Interviewer: The target is the head decoration protein from Hyphomicrobiales: MTAADTPTAAIARLEGALARRGETVTIRRYTAATGTPRPKTDVAGIKAHVRAVRADELVGSITQNDSKVIMSPTGISALLPLRKGDKVLVADAEKNVEFASHIRVQDVLVRIELTVTG

The starting nanobody, numbered sequentially, is: DVQLVESGGGLVQPGGSLRLSCAASGRTLSDYTVGWFRQAPGKAREFVVAINKNGITIDAVSLEGRFTISRDNAKNTVYLQINSLRPEDTAVYYCASLDRPGDPLKLRPDSYAYWGQGTLVTVSS

This is the structural model for those sequences.
Amino acid sequence: MTAADTPTAAIARLEGALARRGETVTIRRYTAATGTPRPKTDVAGIKAHVRAVRADELVGSITQNDSKVIMSPTGISALLPLRKGDKVLVADAEKNVEFASHIRVQDVLVRIELTVTG
Amino acid sequence: DVQLVESGGGLVQPGGSLRLSCAASGRTLSDYTVGWFRQAPGKAREFVVAINKNGITIDAVSLEGRFTISRDNAKNTVYLQINSLRPEDTAVYYCASLDRPGDPLKLRPDSYAYWGQGTLVTVSS
């Protein structure tokens, strides 16, 4: 990222990288505490970069066996801001979001980084 | 010598707002990543939000967007705006700066070299 990036340019650069090499994930939010099946909202088809957590990213109970999931805010606006209890499906496995970070340029959300377990 | 001084803490009611300040001497804060952390009694120091030299910010989603960092370069000061305060936000709030100018945003307290003394925020009815 450069000092002169606009939010639009930052999003476009991220989305270009994700389109080339990203995995497809689903973001899931359960909308009630109970149910059979529990009610939920899914946003599928989201390109994300998935990698192992690095040593300098360890906080709380997170380990290097856990993953980072990096995505653009585009296409998930219905679920923004992401919350505690939200899930990410990676290769059809439901992962728990332990930490999530919003990255902003000029106070505009341009990148979301999730730390997931499971 | 680098010194960071927080101010603006105090007693507020749930649902209220507060703005904390972090004034620096001994360096130009706008060249460095500055972060806000908090520590509730008996708890580990917790990441809140950070801003790098390019104005890019990172905030913890668990705080639900209630915490906003900003910077006034003319005053060499970084701010933390806290909205919709809850009793669980009661803590000593610290500002901190990385050792080297540049860019990465860091979440871990042990990545930060310089720390202020802290300012107490108490949220109670």
């Amino acid at each position: 990222m450069t000092a002169a990036d606009t939010p639009t340019a930052a999003i476009a650069r991220l989305e270009g990288a994700l389109a080339r090499r990203g995995e497809t994930v689903t973001i899931r939010r359960y909308t009630a505490a109970t149910g059979t099946p529990r009610p939920k909202t899914d946003v599928a088809g989201i390109k994300a970069h998935v990698r192992a957590v690095r040593a300098d990213e360890l906080v709380g109970s997170i380990t290097q066996n856990d993953s980072k999931v990096i995505m653009s805010p585009t296409g998930i606006s219905a679920l923004l801001p992401l919350r505690k209890g939200d899930k990410v499906l990676v290769a059809d496995a439901e992962k728990n979001v332990e930490f999530a970070s919003h990255i902003r340029v000029q106070d505009v959300l341009v990148r979301i980084e999730l730390t997931v377990t499971g | 010598d680098v010194q960071l001084v927080e101010s603006g803490g105090g007693l507020v009611q749930p649902g209220g707002s507060l703005r904390l300040s972090c004034a620096a001497s001994g360096r130009t804060l706008s060249d460095y990543t500055v972060g806000w952390f908090r520590q509730a009694p008996g708890k580990a120091r917790e990441f809140v939000v950070a801003i790098n030299k390019n104005g890019i910010t990172i905030d913890a989603v668990s705080l639900e967007g209630r915490f906003t960092i900003s910077r006034d370069n003319a005053k060499n000061t970084v701010y933390l705006q806290i909205n919709s305060l809850r009793p669980e936000d009661t803590a000593v709030y610290y500002c901190a700066s990385l050792d080297r100018p540049g860019d990465p945003l860091k979440l871990r307290p042990d990545s930060y070299a310089y720390w202020g003394q802290g300012t107490l925020v108490t949220v109670s009815s």

Designer: All structures and outcomes here are model predictions, untested by experiment.

Interviewer: What do the binder edits I58->Q and K106->H do?

Designer: I58, in CDR2, rests against target S101 and I103, while K106, in CDR3, forms a salt bridge with target D56. Predicted binding is greatly reduced. No reliable pose emerges; losing either the hydrophobic contact or the charge pair could be responsible.

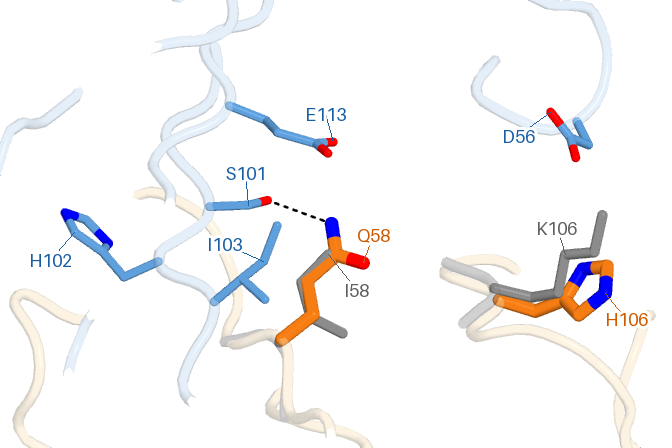
I58->Q and K106->H near target D56, S101 and I103, with old side chains gray, new ones orange and target residues blue. Throughout, dashed lines are the polar contacts of just the one model drawn; only those that persist from model to model count as bonds in the text.

Interviewer: And I58->V with R108->P?

Designer: Besides shortening I58, this replaces a CDR3 arginine that grazes target D56, L58 and V59. The candidate ranks far lower, its placement uncertain. Valine may fill too little space, or proline may distort the loop.

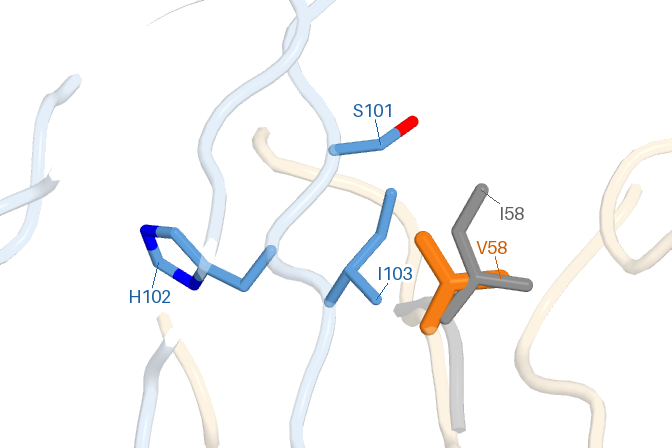
I58->V, overlaid on the earlier pose, beside target S101, H102 and I103.

Interviewer: What about N54->D with I58->L?

Designer: N54, in CDR2, only brushes target M1, and I58 lies on the target strand. The pair is predicted to be strongly deleterious. Without a dependable pose, I cannot separate the added charge from leucine's different branching.

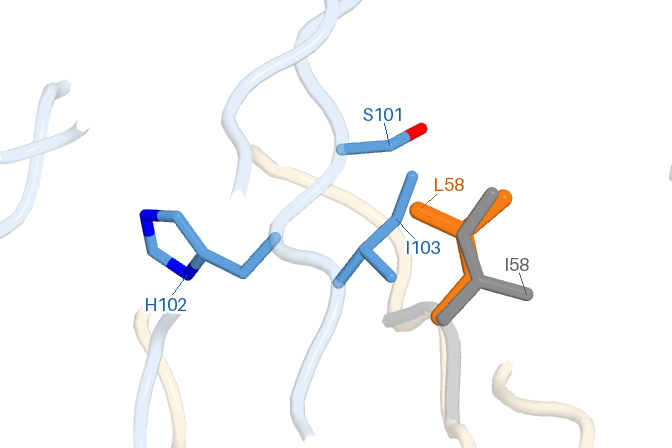
I58->L, overlaid on the earlier pose, near target S101, H102 and I103.

Interviewer: Suppose N54->F accompanies R108->E?

Designer: Both original residues touch the target lightly, at M1 and the D56 loop respectively. Predicted binding falls sharply. The pose is unresolved, but glutamate might be repelled by target D56 and E57.

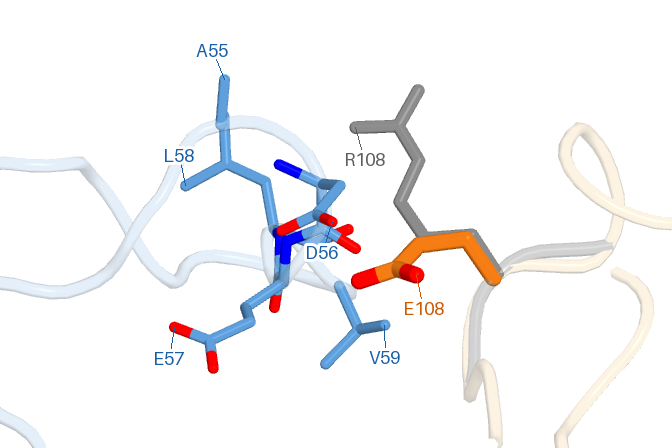
R108->E, overlaid on the earlier pose, beside target D56, E57 and L58.

Interviewer: How do N54->L and I58->D fare?

Designer: These replace the faint contact with target M1 and the packing against target S101 and I103. This candidate ranks much lower, with no trustworthy pose. A charge beside hydrophobic I103 is plausibly costly, though N54->L may contribute.

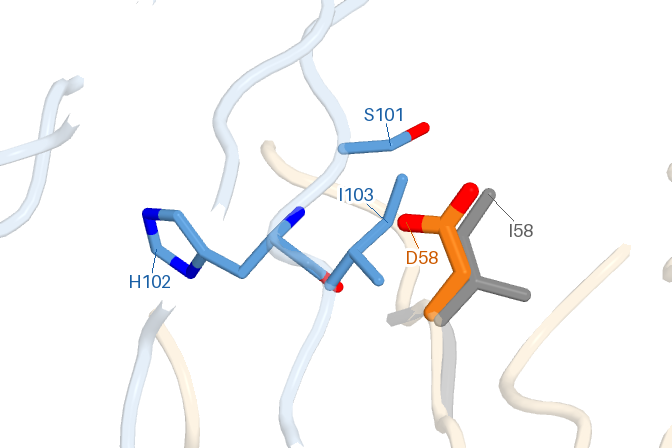
I58->D, overlaid on the earlier pose, with target S101, H102 and I103.

Interviewer: What does T57->Y do alone?

Designer: Binder T57 shares a backbone hydrogen bond with target R104. Predicted binding is greatly reduced, and the complex does not settle. Tyrosine has the same backbone groups, so its bulk may obstruct the pairing.

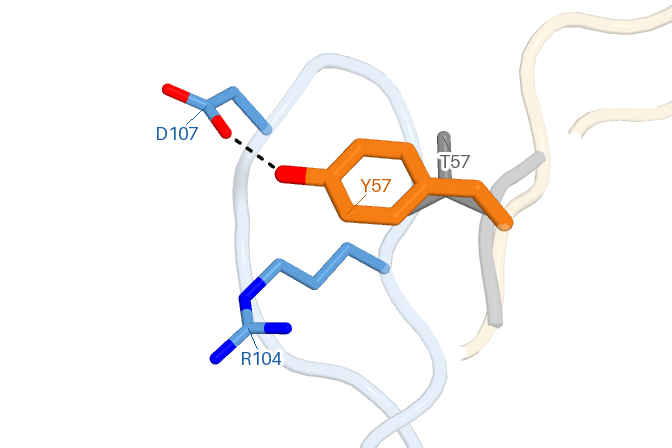
T57->Y near target R104 and D107.

Interviewer: And D59->N?

Designer: Binder D59 packs against target H102, hydrogen-bonds to it, including backbone to backbone, and forms a salt bridge with target R104. The edit is predicted to be highly deleterious. No clear pose remains. Asparagine is similar in size but neutral, suggesting that the charge matters.

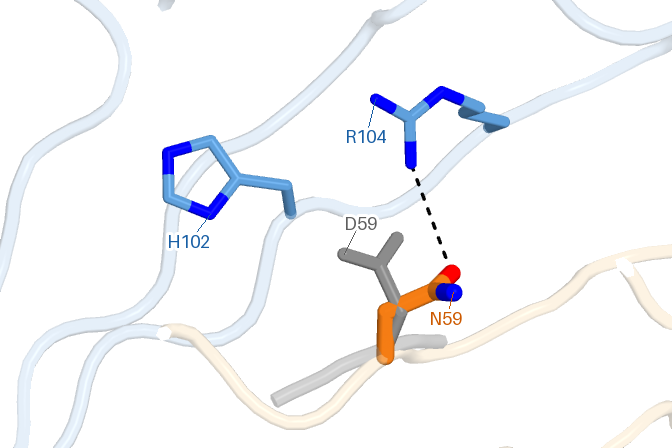
D59->N beside target H102 and R104.

Interviewer: What happens with N54->D and D99->K?

Designer: N54 skims target M1, and binder D99, in CDR3, has no lasting target contact. The candidate ranks lower and lacks a reliable pose. The contacts do not explain why.

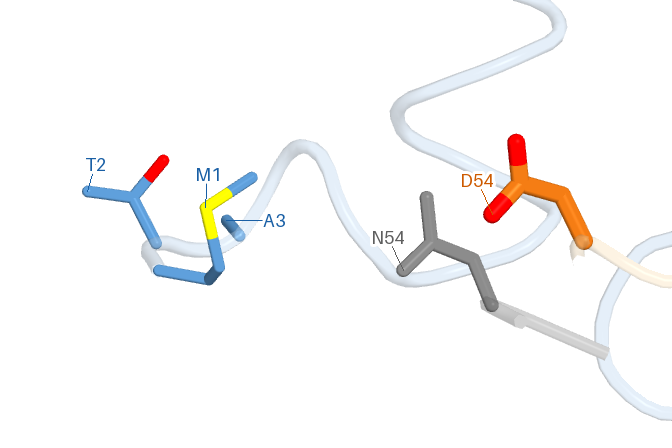
N54->D near target M1, T2 and A3.

Interviewer: How about I58->M?

Designer: Again, the isoleucine sits against target S101 and I103. Predicted binding is improved, making this the best design so far. Methionine keeps both partners, while binder V61 loses contact with target R83. The flexible side chain may fit more comfortably, though no added contact shows this.

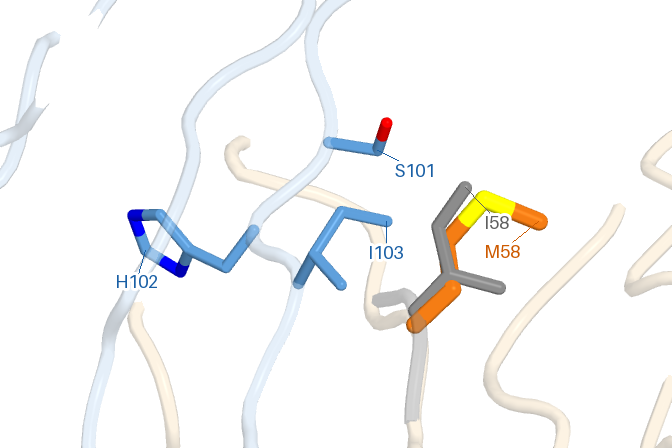
I58->M alongside target S101, H102 and I103.

Interviewer: With M58 in place, what of I56->V and R108->S?

Designer: Binder I56 leans on target V105. R108 now packs against target D56, E57 and L58, hydrogen-bonding to the L58 backbone. The candidate ranks higher, and both edits carry forward. V56 still meets V105, while S108 only grazes D56 and L58. Binder L105 gains target I103, and binder D59 loses its packing and one hydrogen bond with target H102. Smaller residues may let the interface resettle, but neither edit can claim the gain alone.

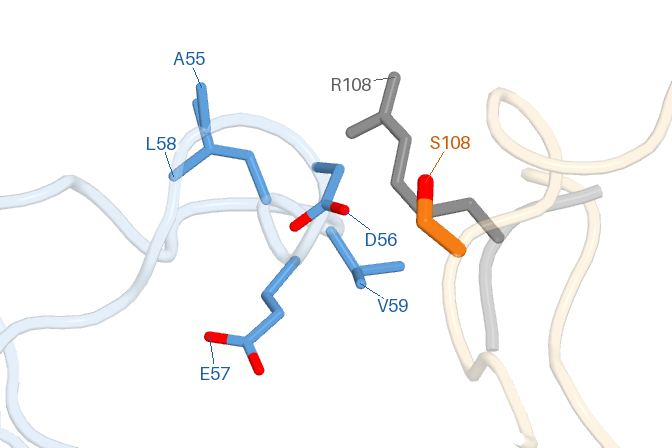
R108->S beside target D56, E57 and L58.

Interviewer: What if M58->I and S108->R are combined?

Designer: M58 contacts target S101 and I103; S108 lightly touches the target's acidic loop. Predicted binding drops steeply against the best design so far. Isoleucine keeps the same partners, and arginine reaches target D56, E57 and the L58 backbone. Binder D59 regains its hydrogen bond to target H102, but binder L105 leaves target I103. The restored contacts apparently do not compensate.

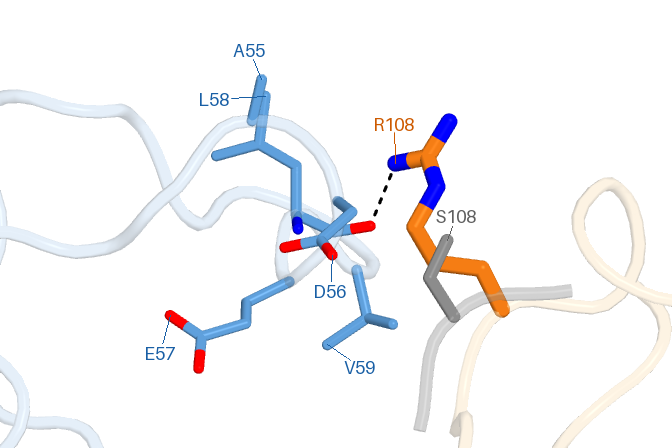
S108->R near target D56, E57 and L58.

Interviewer: And V56->R with S111->H?

Designer: Binder V56 packs against target V105, and S111, in CDR3, just reaches target D56. Together the edits are predicted to be strongly deleterious. The pose is uncertain; either larger residue might crowd the interface.

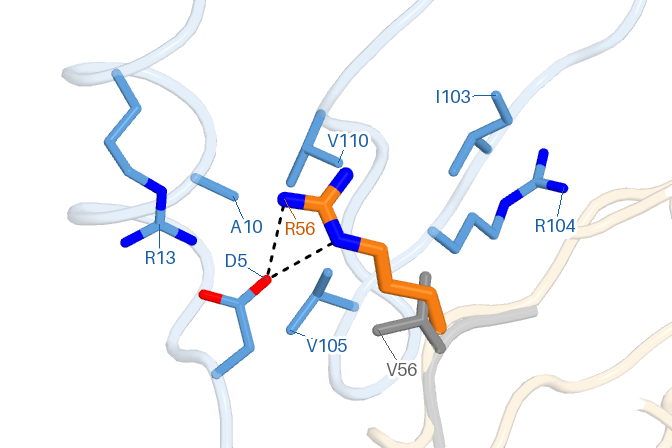
V56->R among target D5, R13, I103 and V105.

Interviewer: What does S108->D do?

Designer: The serine makes glancing contact with target D56 and L58. This candidate ranks far lower. Aspartate lies against target V59, binder V61 picks up target L82, and binder L105 loses target I103. Repulsion from the acidic loop is a likely cause, consistent with the glutamate candidate.

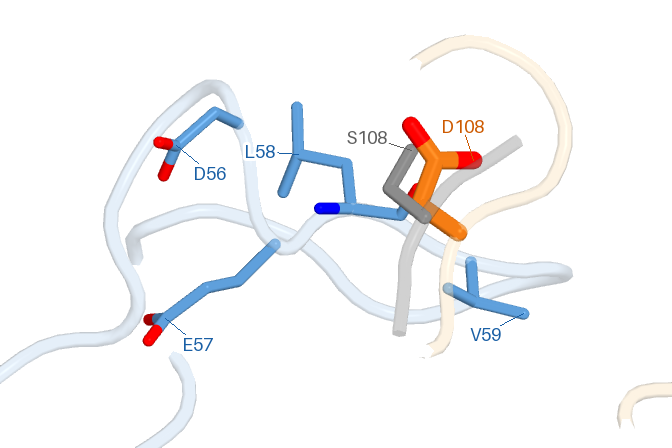
S108->D beside target D56, E57, L58 and V59.

Interviewer: What about L107->M?

Designer: Binder L107, in CDR3, hardly contacts target K68. Predicted binding is essentially unchanged, so leucine stays. Methionine reaches target F99, while binder V61 and S108 gain target P81 and E57 respectively. These extra contacts seem insufficient to help.

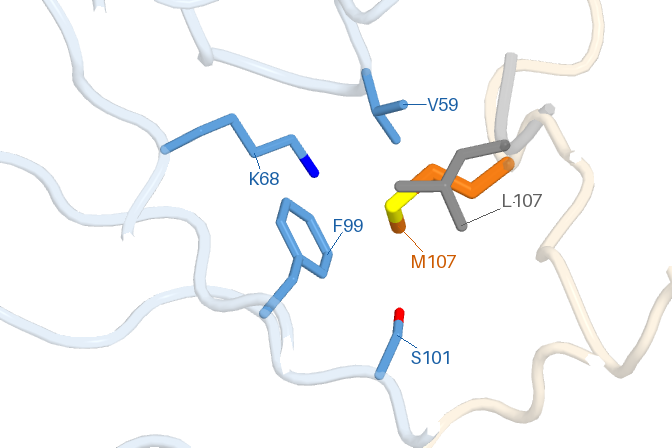
L107->M near target K68 and F99.

Interviewer: How do V56->Y and S108->N compare?

Designer: V56 rests on target V105, and S108 brushes target D56 and L58. Predicted binding is reduced. Tyrosine spreads across target D5, A10, I103 and V105 and hydrogen-bonds to R13; asparagine bonds to the target L58 backbone. Binder V61 gains target P81 but loses A100 and S101, including its backbone bond to A100. The new contacts may pull the strand pairing out of line.

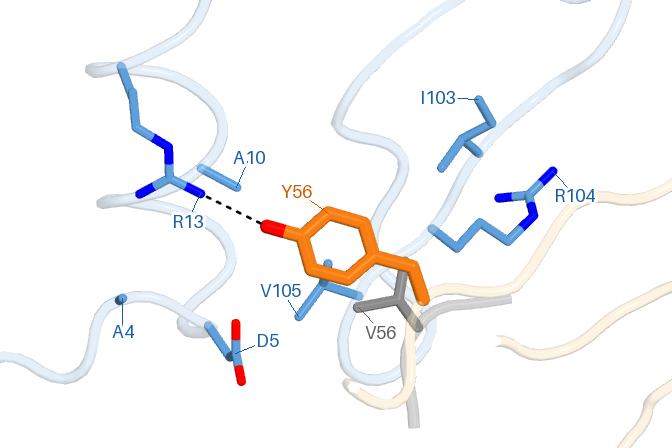
V56->Y among target D5, A10, R13, I103 and V105.

Interviewer: And D103->P with L107->I?

Designer: Binder D103, in CDR3, has no steady partner on the target, and L107 skims target K68. The pair is predicted to be beneficial and gives the best design so far. Proline makes no steady contact either, while isoleucine packs against target F99. Binder S108 gains target E57, and binder L105 loses target I103. Proline may stiffen the loop, or isoleucine may fit better; the effects are not separated.

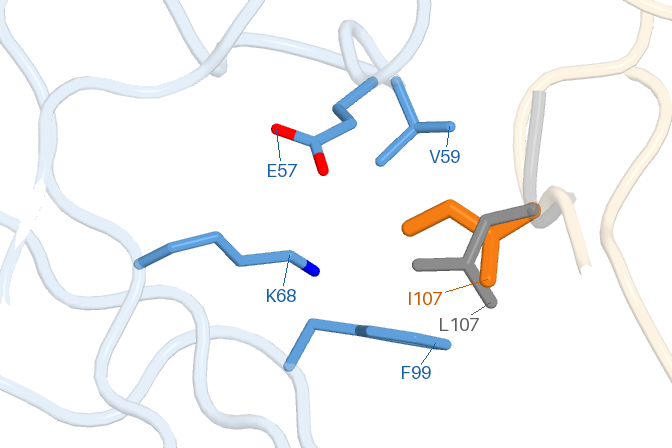
L107->I with target V59, K68 and F99.

Interviewer: What does M58->I do in this background?

Designer: Methionine still lies against target S101 and I103. The edit is predicted to be neutral, and M58 stays. Isoleucine holds both contacts, though binder S108 loses its packing with target E57. Methionine's advantage seems to depend on context, and S108->R may explain the earlier paired drop, although the backgrounds differ.

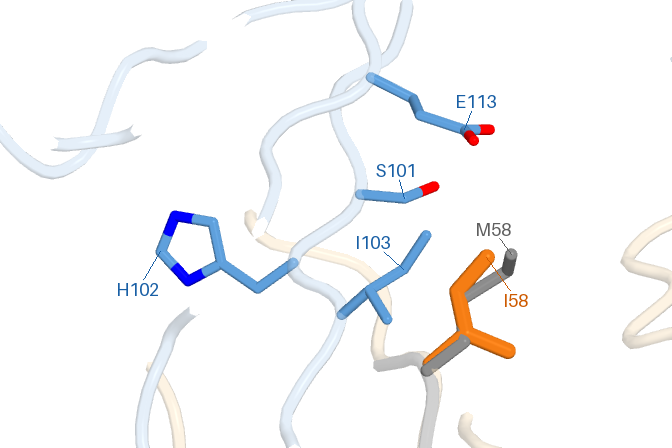
M58->I beside target S101, H102 and I103.

Interviewer: Which design comes out best overall?

Designer: The one carrying I56->V, I58->M, D103->P, L107->I and R108->S. It ranks far above the start, with a confidently predicted interface: DVQLVESGGGLVQPGGSLRLSCAASGRTLSDYTVGWFRQAPGKAREFVVAINKNGVTMDAVSLEGRFTISRDNAKNTVYLQINSLRPEDTAVYYCASLDRPGPPLKISPDSYAYWGQGTLVTVSS

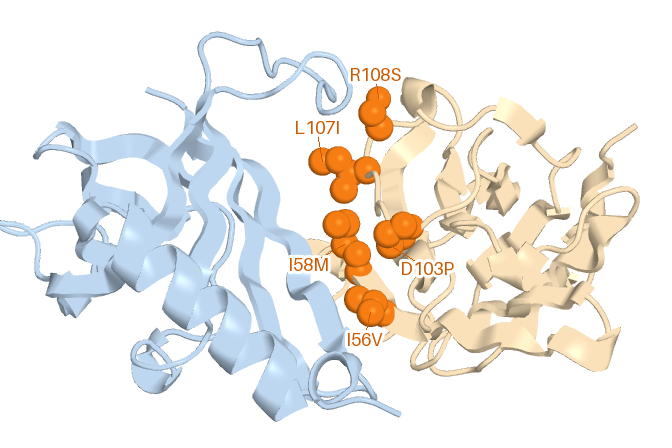
The final complex, with the target pale blue, the binder pale orange and side chains that differ from the start as orange spheres.

Interviewer: What does this target want from a binder?

Designer: The predictions favor pairing along its exposed strand, with backbone bonds from binder T57, D59 and V61 to target R104, H102 and A100. They favor keeping threonine at binder position 57 and a negative charge at 59, facing target R104. Compact valine at 56 suits target V105, and methionine or, in the final background, isoleucine at 58 suits target I103.

In CDR3, the favored design has proline at 103 and isoleucine at 107, which joins framework A60 on target F99. Binder K106 forms a salt bridge with target D56, while small, polar S108 and S111 hydrogen-bond to the backbone of target L58 and D56.

The predictions argue against tyrosine at binder position 57, neutralizing 59 and placing an acid at 108. Bulky residues at 56 and polar ones at 58 also look unfavorable, although that evidence comes only from paired edits.